The site on this DUF317 domain-containing protein from Kitasatospora poses a problem of mixed chemistry. Its strands present aromatic and aliphatic side chains among small polar ones, while the adjoining loops carry prolines, a cysteine, several aspartates and an arginine. A binder has to cover the nonpolar surface without stranding polar groups away from water.

Target sequence: MTIAVTAPTVPGLKPGGPIAHRDWLIGAGSPYEISGFLTAHSWSWVIDPCGTIHAASPDTRVYLGYAPDDPHADTWTVAVTGTACEPGWKAVFDSDAPVELVLDLLTAMHSRTSR

The binder is an antibody Fv, with a heavy chain (HC) and a light chain (LC).

Starting design: VH: EVQLVESGGGLVQPGGSLRLSCAASGFSISVAFLNWVRQAPGKGLEWVGEIFSIGRFSTTHYAESVKGRFTISRDDSKNSLYLQMNSLKTEDTAVYYCARAGPTLEDLPQGQGDGEPWGQGTTVTVSS VL: DIVMTQTPLSLSVTPGQPASISCKSSQSLLNRIGITMLNWVLQKPGQSPQRLIYEASNRSSGVPDRFSGSGSGTDFTLKISRVEAEDVGVYYCMQPLSGWTFGQGTKLEIK

This is the structural model for those sequences.
């Protein structure tokens, strides 16, 4: 199921200019890329009352959470459901993790399921 | 139309168990914020717990007064939410409502209006 | 825990006259993206609750424009510009940020 939205106005997702050339290992980058990614890959997503973005992949197996400025949560959460036989797993990133690298992880995971 | 229908209420003795159901129509419980709210006779509204769902992921939270005794679960095949109530006490006597919190973007076409319904309630009576 | 306090707890109003209900929260209801998360809920006699106002000041669909919400931070007000007989019921303020917490309710009656 997908909630179709216009690009939301969320702190950390405000539009910026094109990302200039930068050292890809450091710098958080533009959080605007999150909404672009979710739309381009048809993820379902919602913003909770506290302002956290929650998203799920189209096959519902992968979760993405984005909670900038939450003192009680990691900025990034990527989680995968387990099966009856194997546990799921979770990866978290702090607010300084480059947005394009977090999203590249999700793209790589999708690539493997497409095989 | 978006609808919620509770069922499963009844009379039960203290210490007993009961499972309430909330059948949803017009939306999928797999992308939803759903809440249980109760109202004791002649009293105000009291939150019982919530389940947030997106895809295969769910989180639940409970009011302190029911934590450890009540469990919220979902059944995607029936598009239904359950409230399992164990170790019931006389103070759990109430009408139990299921209510949907909408996404913050309620004016989008798929969220037409604020049809964020409450069910009509199901009555639980805990009495010896 | 966020505590919600309403005043008055009971209100008796002549039809056509205004009514005002106050709600105070023990903590700011401003969320991390700058939206004030305060709802007003009405329960008419014998009916299930229904949301009137969300995000402090937005009327839910189908709610007459005689209802208005205002406030920020911790102090909020619901106003009814001209009370009608159909407005009878109990009004609750509610926050959705940390579970749902309701005020005690304000019973509105027509005299």
């Amino acid at each position: 199921m997908t909630i179709a939205v216009t690009a939301p106005t969320v702190p950390g997702l405000k539009p910026g200019g094109p990302i200039a050339h930068r050292d890809w290992l450091i710098g958080a980058g533009s959080p605007y890329e999150i909404s672009g990614f979710l739309t381009a890959h048809s993820w379902s997503w919602v913003i909770d009352p506290c302002g956290t973005i929650h998203a799920a992949s189209p096959d519902t197996r992968v979760y993405l959470g984005y909670a900038p400025d939450d003192p009680h949560a990691d900025t990034w959460t990527v989680a995968v459901t387990g099966t009856a036989c194997e546990p799921g797993w979770k990866a978290v990133f702090d607010s300084d993790a480059p947005v394009e690298l977090v999203l590249d992880l999700l793209t790589a995971m999708h690539s493997r399921t497409s095989r | 139309e978006v609808q919620l229908v509770e069922s499963g209420g009844g009379l039960v003795q203290p210490g007993g168990s009961l499972r309430l159901s909330c059948a949803a129509s017009g939306f999928s419980i797999s992308v939803a914020f759903l809440n249980w709210v109760r109202q004791a006779p002649g009293k105000g509204l009291e939150w019982v717990g919530e389940i947030f769902s997106i895809g295969r992921f769910s989180t639940t939270h409970y009011a302190e007064s029911v934590k450890g005794r009540f469990t919220i679960s979902r059944d995607d095949s029936k598009n239904s939410l359950y409230l399992q109530m164990n170790s019931l006490k006389t103070e759990d006597t109430a009408v139990y409502y299921c209510a949907r919190a909408g996404p913050t973007l309620e004016d989008l076409p798929q969220g037409q209006g604020d049809g964020e319904p409450w069910g009509q309630g199901t009555t639980v009576t805990v009495s010896s | 825990d966020i505590v919600m306090t309403q005043t008055p707890l009971s209100l008796s109003v002549t039809p056509g006259q205004p009514a005002s209900i106050s709600c105070k929260s023990s903590q700011s209801l401003l969320n991390r993206i700058g939206i004030t998360m305060l709802n007003w809920v009405l329960q008419k006699p014998g009916q299930s609750p229904q949301r009137l106002i969300y995000e402090a000041s937005n009327r839910s669909s189908g709610v007459p424009d005689r209802f208005s919400g205002s406030g920020s931070g911790t102090d909020f007000t619901l106003k009814i510009s001209r009370v009608e007989a159909e407005d009878v019921g109990v009004y609750y303020c509610m926050q959705p940020l940390s579970g749902w917490t309701f005020g005690q309710g304000t019973k509105l009656e027509i005299k």

Numbering runs sequentially along each chain and follows no antibody scheme. All structures and outcomes are computed rather than measured, with each change in binding reflecting how a structure prediction model rates that mutant's interface.

At the start, HC Phe33, Phe52, Ile54 and Phe57 lie mainly against the target's strands. The first and third LC binding loops gather around the turn at target Pro49 and Cys50. Each mutant is made from the best design so far, the incumbent, and compared with it.

## Mutant 1: HC R56N/LC N31D

HC R56N/LC N31D gives a predicted loss. HC Arg56 hydrogen-bonds to target Asp59 and Thr60 and lies against Thr60, Arg61 and Thr81. The shorter Asn avoids the like charge of target Arg61, but reaches only Thr60.

LC Asn31 donates a hydrogen bond to the backbone of target Pro49. Asp stays in contact but has no side-chain donor, and the bond disappears. Either edit could account for the loss, and neither is kept.

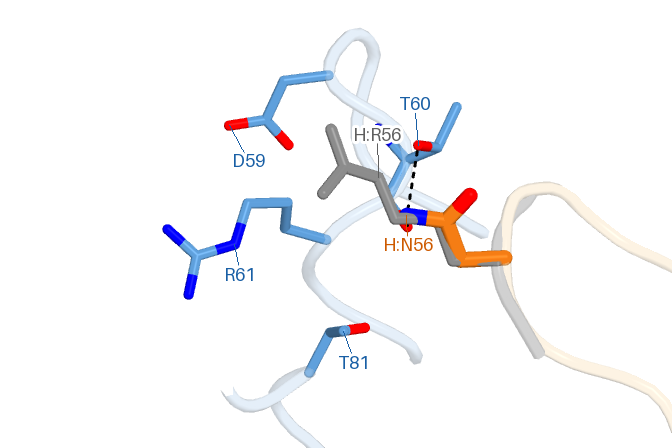
HC R56N near target Asp59, Thr60, Arg61 and Thr81, with the old side chain in gray, the new one in orange and target residues in blue. Dashes in these pictures mark polar contacts in a single prediction; the text counts only contacts that most of the models share.

## Mutant 2: LC M37Q

LC M37Q leaves predicted binding about the same. Met and Gln both rest against target Pro49. They have similar reach, which suggests that this contact tolerates a neutral amide in place of a thioether. The incumbent keeps Met.

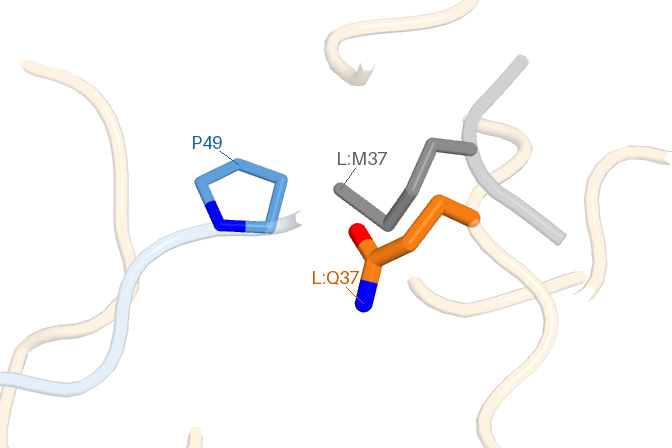
LC M37Q beside target Pro49.

## Mutant 3: HC S28T/F57S

The HC S28T/F57S mutant is a poorer predicted binder. HC Phe57 covers a broad patch made of target Arg61, Val62, Tyr63, Ala79, Val80 and Thr81, whereas Ser makes no lasting contact. The pose shifts: HC Ile54 leaves target Trp45 and Ala56, and HC Val31 settles against target Ser44 and Trp45.

HC position 28 only goes from no steady contact to grazing target Ser44. Removing the aromatic ring is therefore the likelier cause, though it is not tested alone. Both edits are dropped.

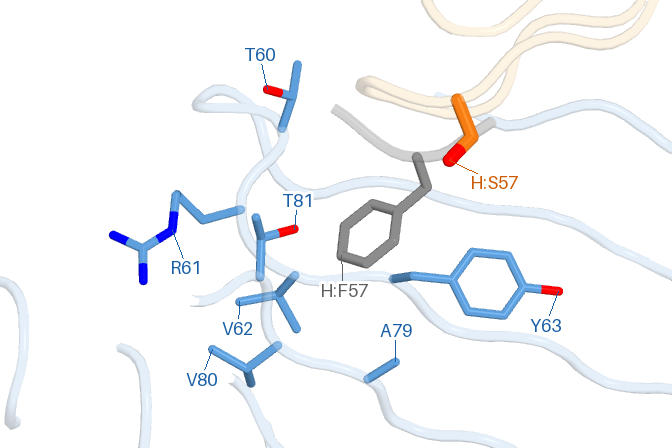
HC F57S with target Arg61, Val62, Tyr63, Ala79, Val80 and Thr81.

## Mutant 4: HC I54F

HC I54F is computed to be unfavorable. The binder's Ile54 fits among target Trp45, His54, Ala55, Ala56 and Tyr63, and Phe retains only His54 and Tyr63. The Fv moves, taking HC Phe52 off target Val46 and His54, and HC Phe57 off target Arg61. A large, flat ring apparently cannot use the space that suits a compact, branched side chain, even though both are hydrophobic. Ile stays.

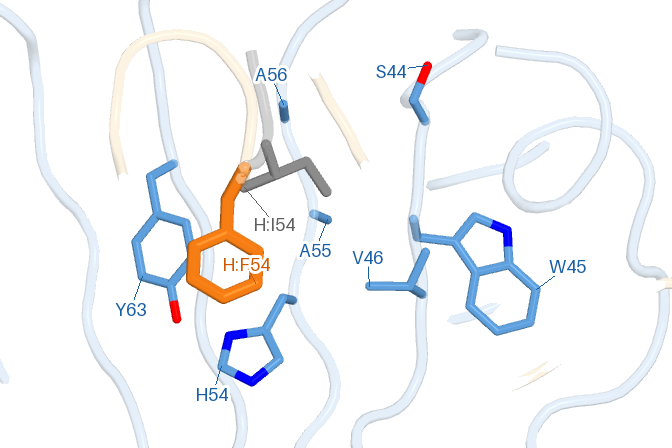
HC I54F among target Trp45, His54, Ala55, Ala56 and Tyr63.

## Mutant 5: HC F52L/L108I

HC F52L/L108I brings a predicted gain. HC Leu52 touches target Val46 and His54 just as Phe did, and HC position 108 has no steady target contact as either Leu or Ile. The new contacts appear elsewhere, with HC Phe33 reaching target Pro49 and HC Ile54 reaching target Ser44.

The smaller Leu may preserve nonpolar contact while letting its neighbors settle, although an indirect effect of HC Ile108 on its loop cannot be excluded. Both edits pass into the new incumbent.

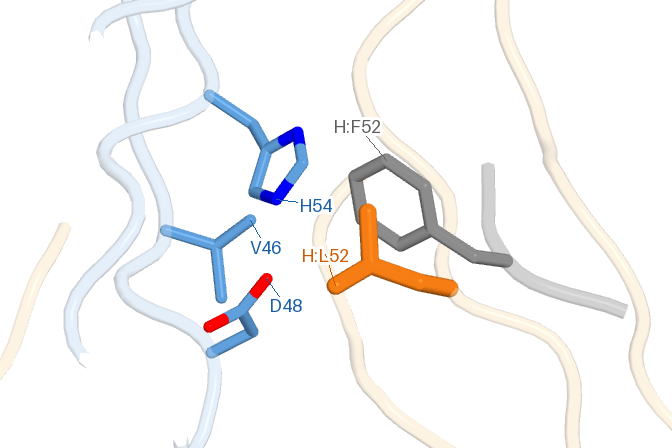
HC F52L beside target Val46, Asp48 and His54.

## Mutant 6: HC V31S

HC V31S is computed to be roughly neutral. Val only brushes target Ser44 and Trp45, and Ser is just as lightly engaged with Ser44 and Val46. The pose shifts, but this peripheral side chain seems to contribute little in either form. The edit is not carried forward.

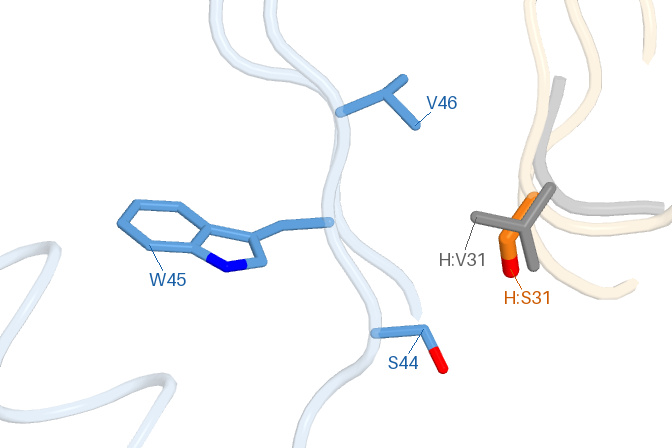
HC V31S near target Ser44, Trp45 and Val46.

## Mutant 7: HC G55Q/LC R32K

HC G55Q/LC R32K produces a large predicted loss. In the incumbent, HC Gly55 skims target Ala56 and Thr60. LC Arg32 hydrogen-bonds to target Cys50, Thr52 and Pro68, lies along Asp69 and Asp70, and forms a salt bridge with Asp70.

The mutant cannot be placed reliably on the target, so there are no new contacts to interpret. Gln might crowd the HC loop or disfavor a backbone shape that Gly allows, and Lys lacks the flat guanidinium group of Arg. The incumbent stands.

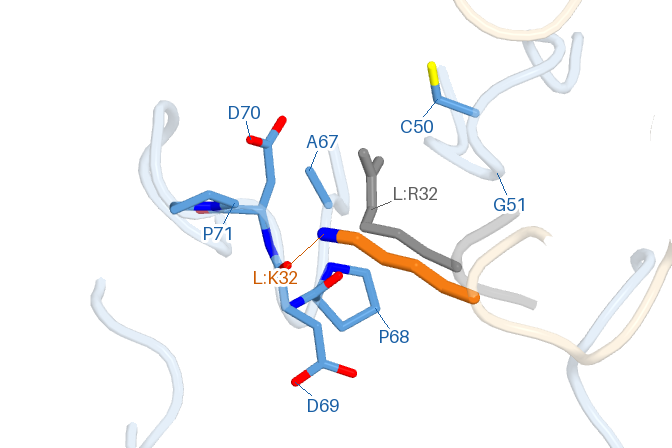
LC R32K, laid onto the incumbent's pose, near target Cys50, Pro68, Asp69 and Asp70.

## Mutant 8: HC S53R/LC R32G

With HC S53R/LC R32G, the Fv is a poorer predicted binder. LC Gly32 keeps the main-chain hydrogen bond to target Cys50, which needs no side chain, but gives up the contacts with Thr52, Pro68, Asp69 and Asp70. HC Ser53 lightly touches target Val46, and its Arg replacement finds no steady partner. The missing LC side chain is the more visible explanation, but the HC edit may contribute. Neither is retained.

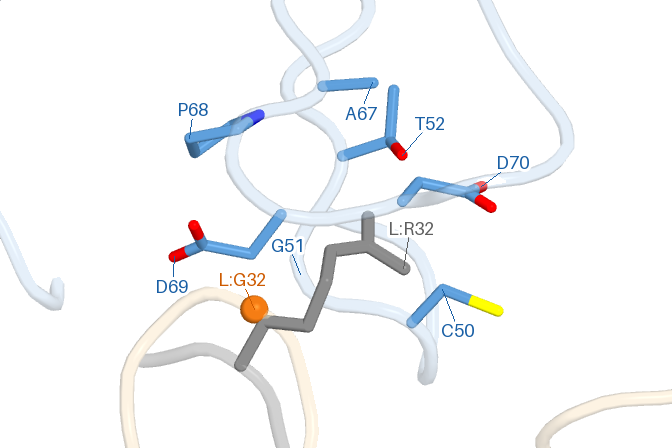
LC R32G with target Cys50, Thr52, Pro68, Asp69 and Asp70.

## Mutant 9: HC F57S/LC M37E

HC F57S/LC M37E is computed to be strongly unfavorable. It removes the HC ring that covers target Tyr63 and its surroundings, and puts a carboxylate at the LC position facing target Pro49. No dependable pose emerges to show what follows.

Both mutants containing HC F57S have now fared poorly. Since neutral Gln is tolerated at LC position 37, the cost of shielding a charge from water may add to the damage here. Both edits are discarded.

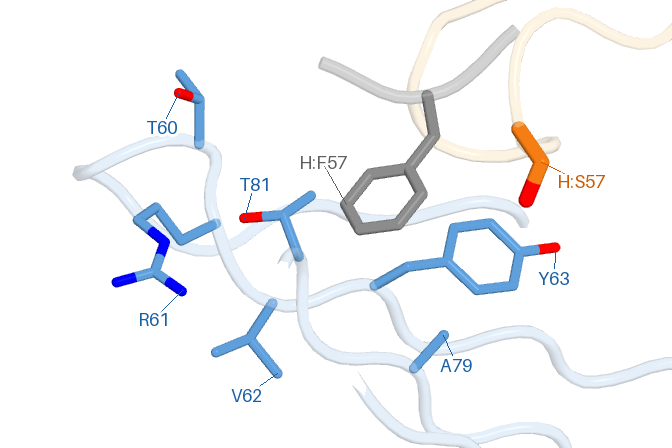
HC F57S, laid onto the incumbent's pose, beside target Arg61, Val62, Tyr63, Ala79 and Thr81.

## Mutant 10: HC G55Y/R56T

HC G55Y/R56T makes a far poorer predicted binder. Unlike Gly, HC Tyr55 engages the target substantially, bonding to the Thr60 backbone and lying against Tyr63 and Thr81. HC Thr56, however, gives up the hold that Arg has on target Thr60, Arg61 and Thr81, and merely grazes His54 and Tyr63.

The pose changes. Contacts form elsewhere, including HC Phe57 with target Lys90, but HC Phe33, Leu52 and Ile54 lose target Pro49, His54 and Ser44, respectively. The new contacts apparently do not make up for the displaced ones, and the incumbent is unchanged.

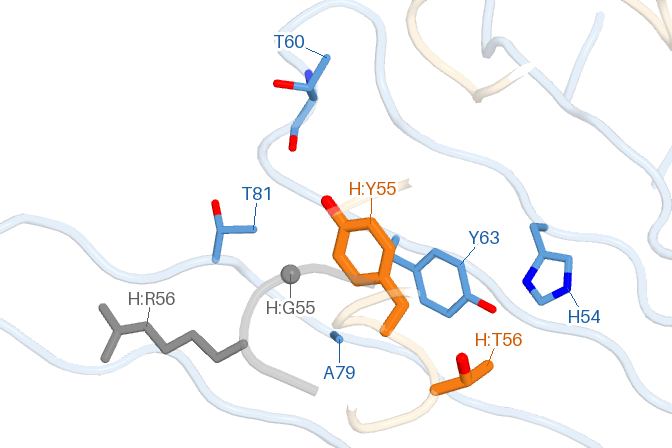
HC G55Y/R56T near target His54, Thr60, Tyr63, Ala79 and Thr81, with the old binder laid onto the new pose.

## Mutant 11: LC N31R/R32F

For LC N31R/R32F, the predicted loss is large. LC Asn31 and Arg32 ordinarily bond to adjacent backbone groups at target Pro49 and Cys50. Arg may be too long to replace Asn at this turn, and the Phe ring offers no comparable polar groups. The mutant's placement is too uncertain to check either idea, and the edits are set aside.

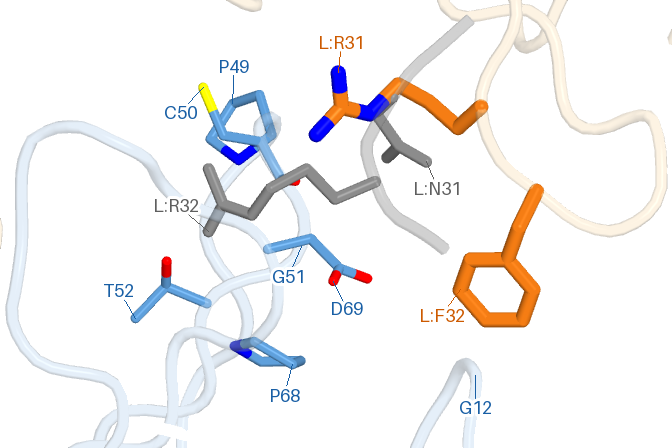
LC N31R/R32F, laid onto the incumbent's pose, around target Pro49, Cys50, Thr52, Pro68 and Asp69.

## Mutant 12: LC R32H

LC R32H makes no appreciable difference to predicted binding. His keeps the main-chain bond to target Cys50 and still lies against Cys50, Asp69 and Asp70. The salt bridge and the hydrogen bonds to target Thr52 and Pro68 are gone, while HC Arg56 picks up a bond to the backbone of target Asp59.

This single edit suggests that the salt bridge is dispensable when the packing survives. Exposed ion pairs often contribute little, because water already solvates both partners well. The incumbent keeps Arg.

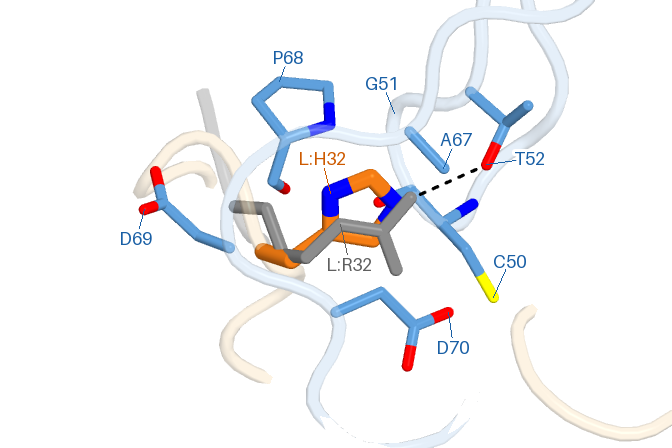
LC R32H beside target Cys50, Thr52, Pro68, Asp69 and Asp70.

## Mutant 13: HC P109L/LC R32K

HC P109L/LC R32K results in a predicted loss. LC Lys32 bonds to target Cys50 and Thr52, but lies against Cys50, Gly51 and Thr52 and no longer contacts Asp69 or Asp70. Positive charge alone thus does not reproduce the contacts of Arg.

HC Leu109 reaches target Pro8, where the original Pro has no steady partner, and HC Phe33 loses target Asp48. The comparison with His points to lost packing on the acidic loop, but the HC edit could also be responsible. Neither edit is adopted.

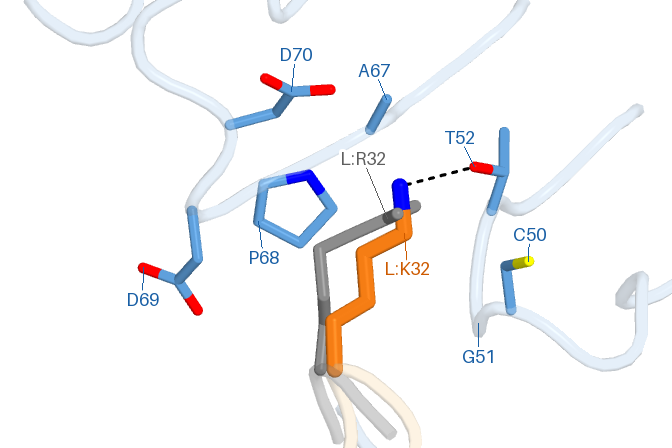
LC R32K with target Cys50, Gly51, Thr52, Asp69 and Asp70.

## Mutant 14: HC L105N

HC L105N is computed to be favorable. Leu makes no lasting target contact, whereas Asn lies against target Ser44 and Trp45 and bonds to the Trp45 backbone through both its main chain and its side chain. Nearby, HC Pro103 gains a main-chain bond with target Ile47, and HC Thr104 meets target Val46. HC Phe33 loses its contact with target Asp48.

The third HC binding loop appears to pair with the edge of the target strand. A short amide can satisfy a backbone polar group there, which a Leu side chain cannot. This mutant becomes the incumbent.

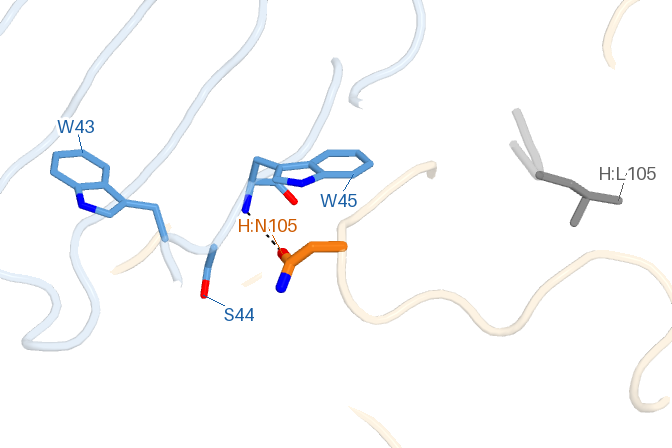
HC L105N beside target Trp43, Ser44 and Trp45, with the old binder laid onto the new pose.

## Mutant 15: LC N31F/R32N

The LC N31F/R32N mutant is a much poorer predicted binder. The Phe side chain cannot make the bond that LC Asn31 donates to target Pro49, and Asn at LC position 32 may be too short to cover target Asp69 and Asp70. With no trustworthy pose, these remain inferences from the old contacts. Both edits are left behind.

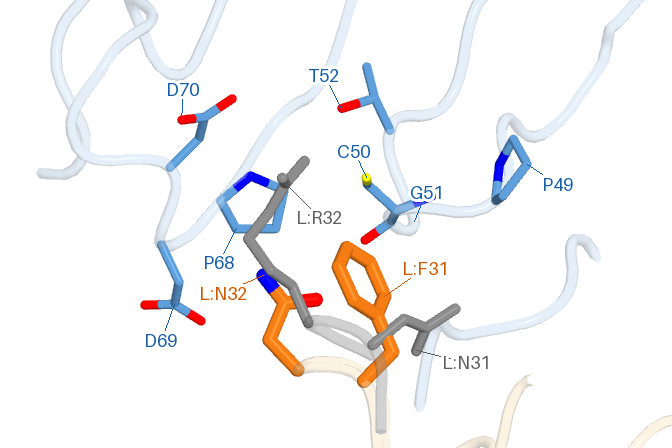
LC N31F/R32N, laid onto the incumbent's pose, near target Pro49, Cys50, Thr52, Asp69 and Asp70.

## The final design and what the site favors

The best design carries HC F52L/L105N/L108I with an unchanged LC. It is a far better predicted binder than the start, and its interface is modelled with confidence.

Final design: VH: EVQLVESGGGLVQPGGSLRLSCAASGFSISVAFLNWVRQAPGKGLEWVGEILSIGRFSTTHYAESVKGRFTISRDDSKNSLYLQMNSLKTEDTAVYYCARAGPTNEDIPQGQGDGEPWGQGTTVTVSS VL: DIVMTQTPLSLSVTPGQPASISCKSSQSLLNRIGITMLNWVLQKPGQSPQRLIYEASNRSSGVPDRFSGSGSGTDFTLKISRVEAEDVGVYYCMQPLSGWTFGQGTKLEIK

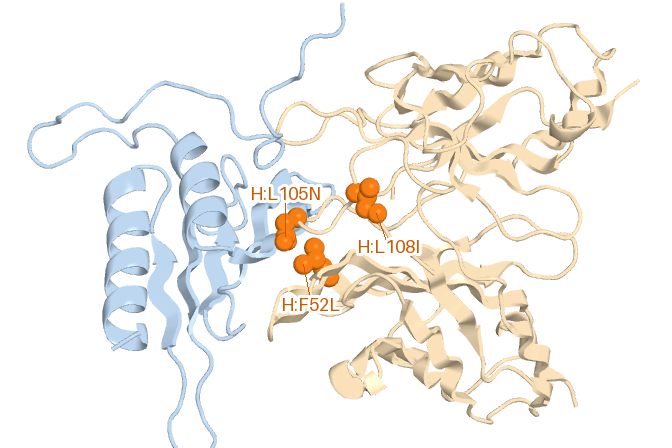
The whole final complex, with the target in pale blue, the binder in pale orange and the side chains that differ from the start as orange spheres.

On the target's strands, the predictions favor compact, branched hydrophobic side chains. HC Ile54 spans the patch around target Trp45, Ala56 and Tyr63, where Phe does worse. HC Leu52, introduced together with Ile108, covers target Val46, Asp48 and His54. The ring of HC Phe57 appears worth keeping over a small polar residue, although its final contact is limited to target Tyr63. Along the strand edge, the preference is for hydrogen bonding to the backbone, with HC Asn105 at target Trp45 and HC Pro103 at target Ile47.

At the target's Pro49 and Cys50 turn, the predictions favor keeping the small donor LC Asn31. At LC position 32 they accept Arg or His, both of which reach target Asp69 and Asp70. There is also latitude for Met or Gln at LC position 37, and Val or Ser at HC position 31.

The remaining cautions come from paired edits and are less certain. The predictions argue against adding bulk at HC Gly55, shortening HC Arg56, placing a negative charge beside target Pro49, or replacing LC Asn31 and Arg32 together.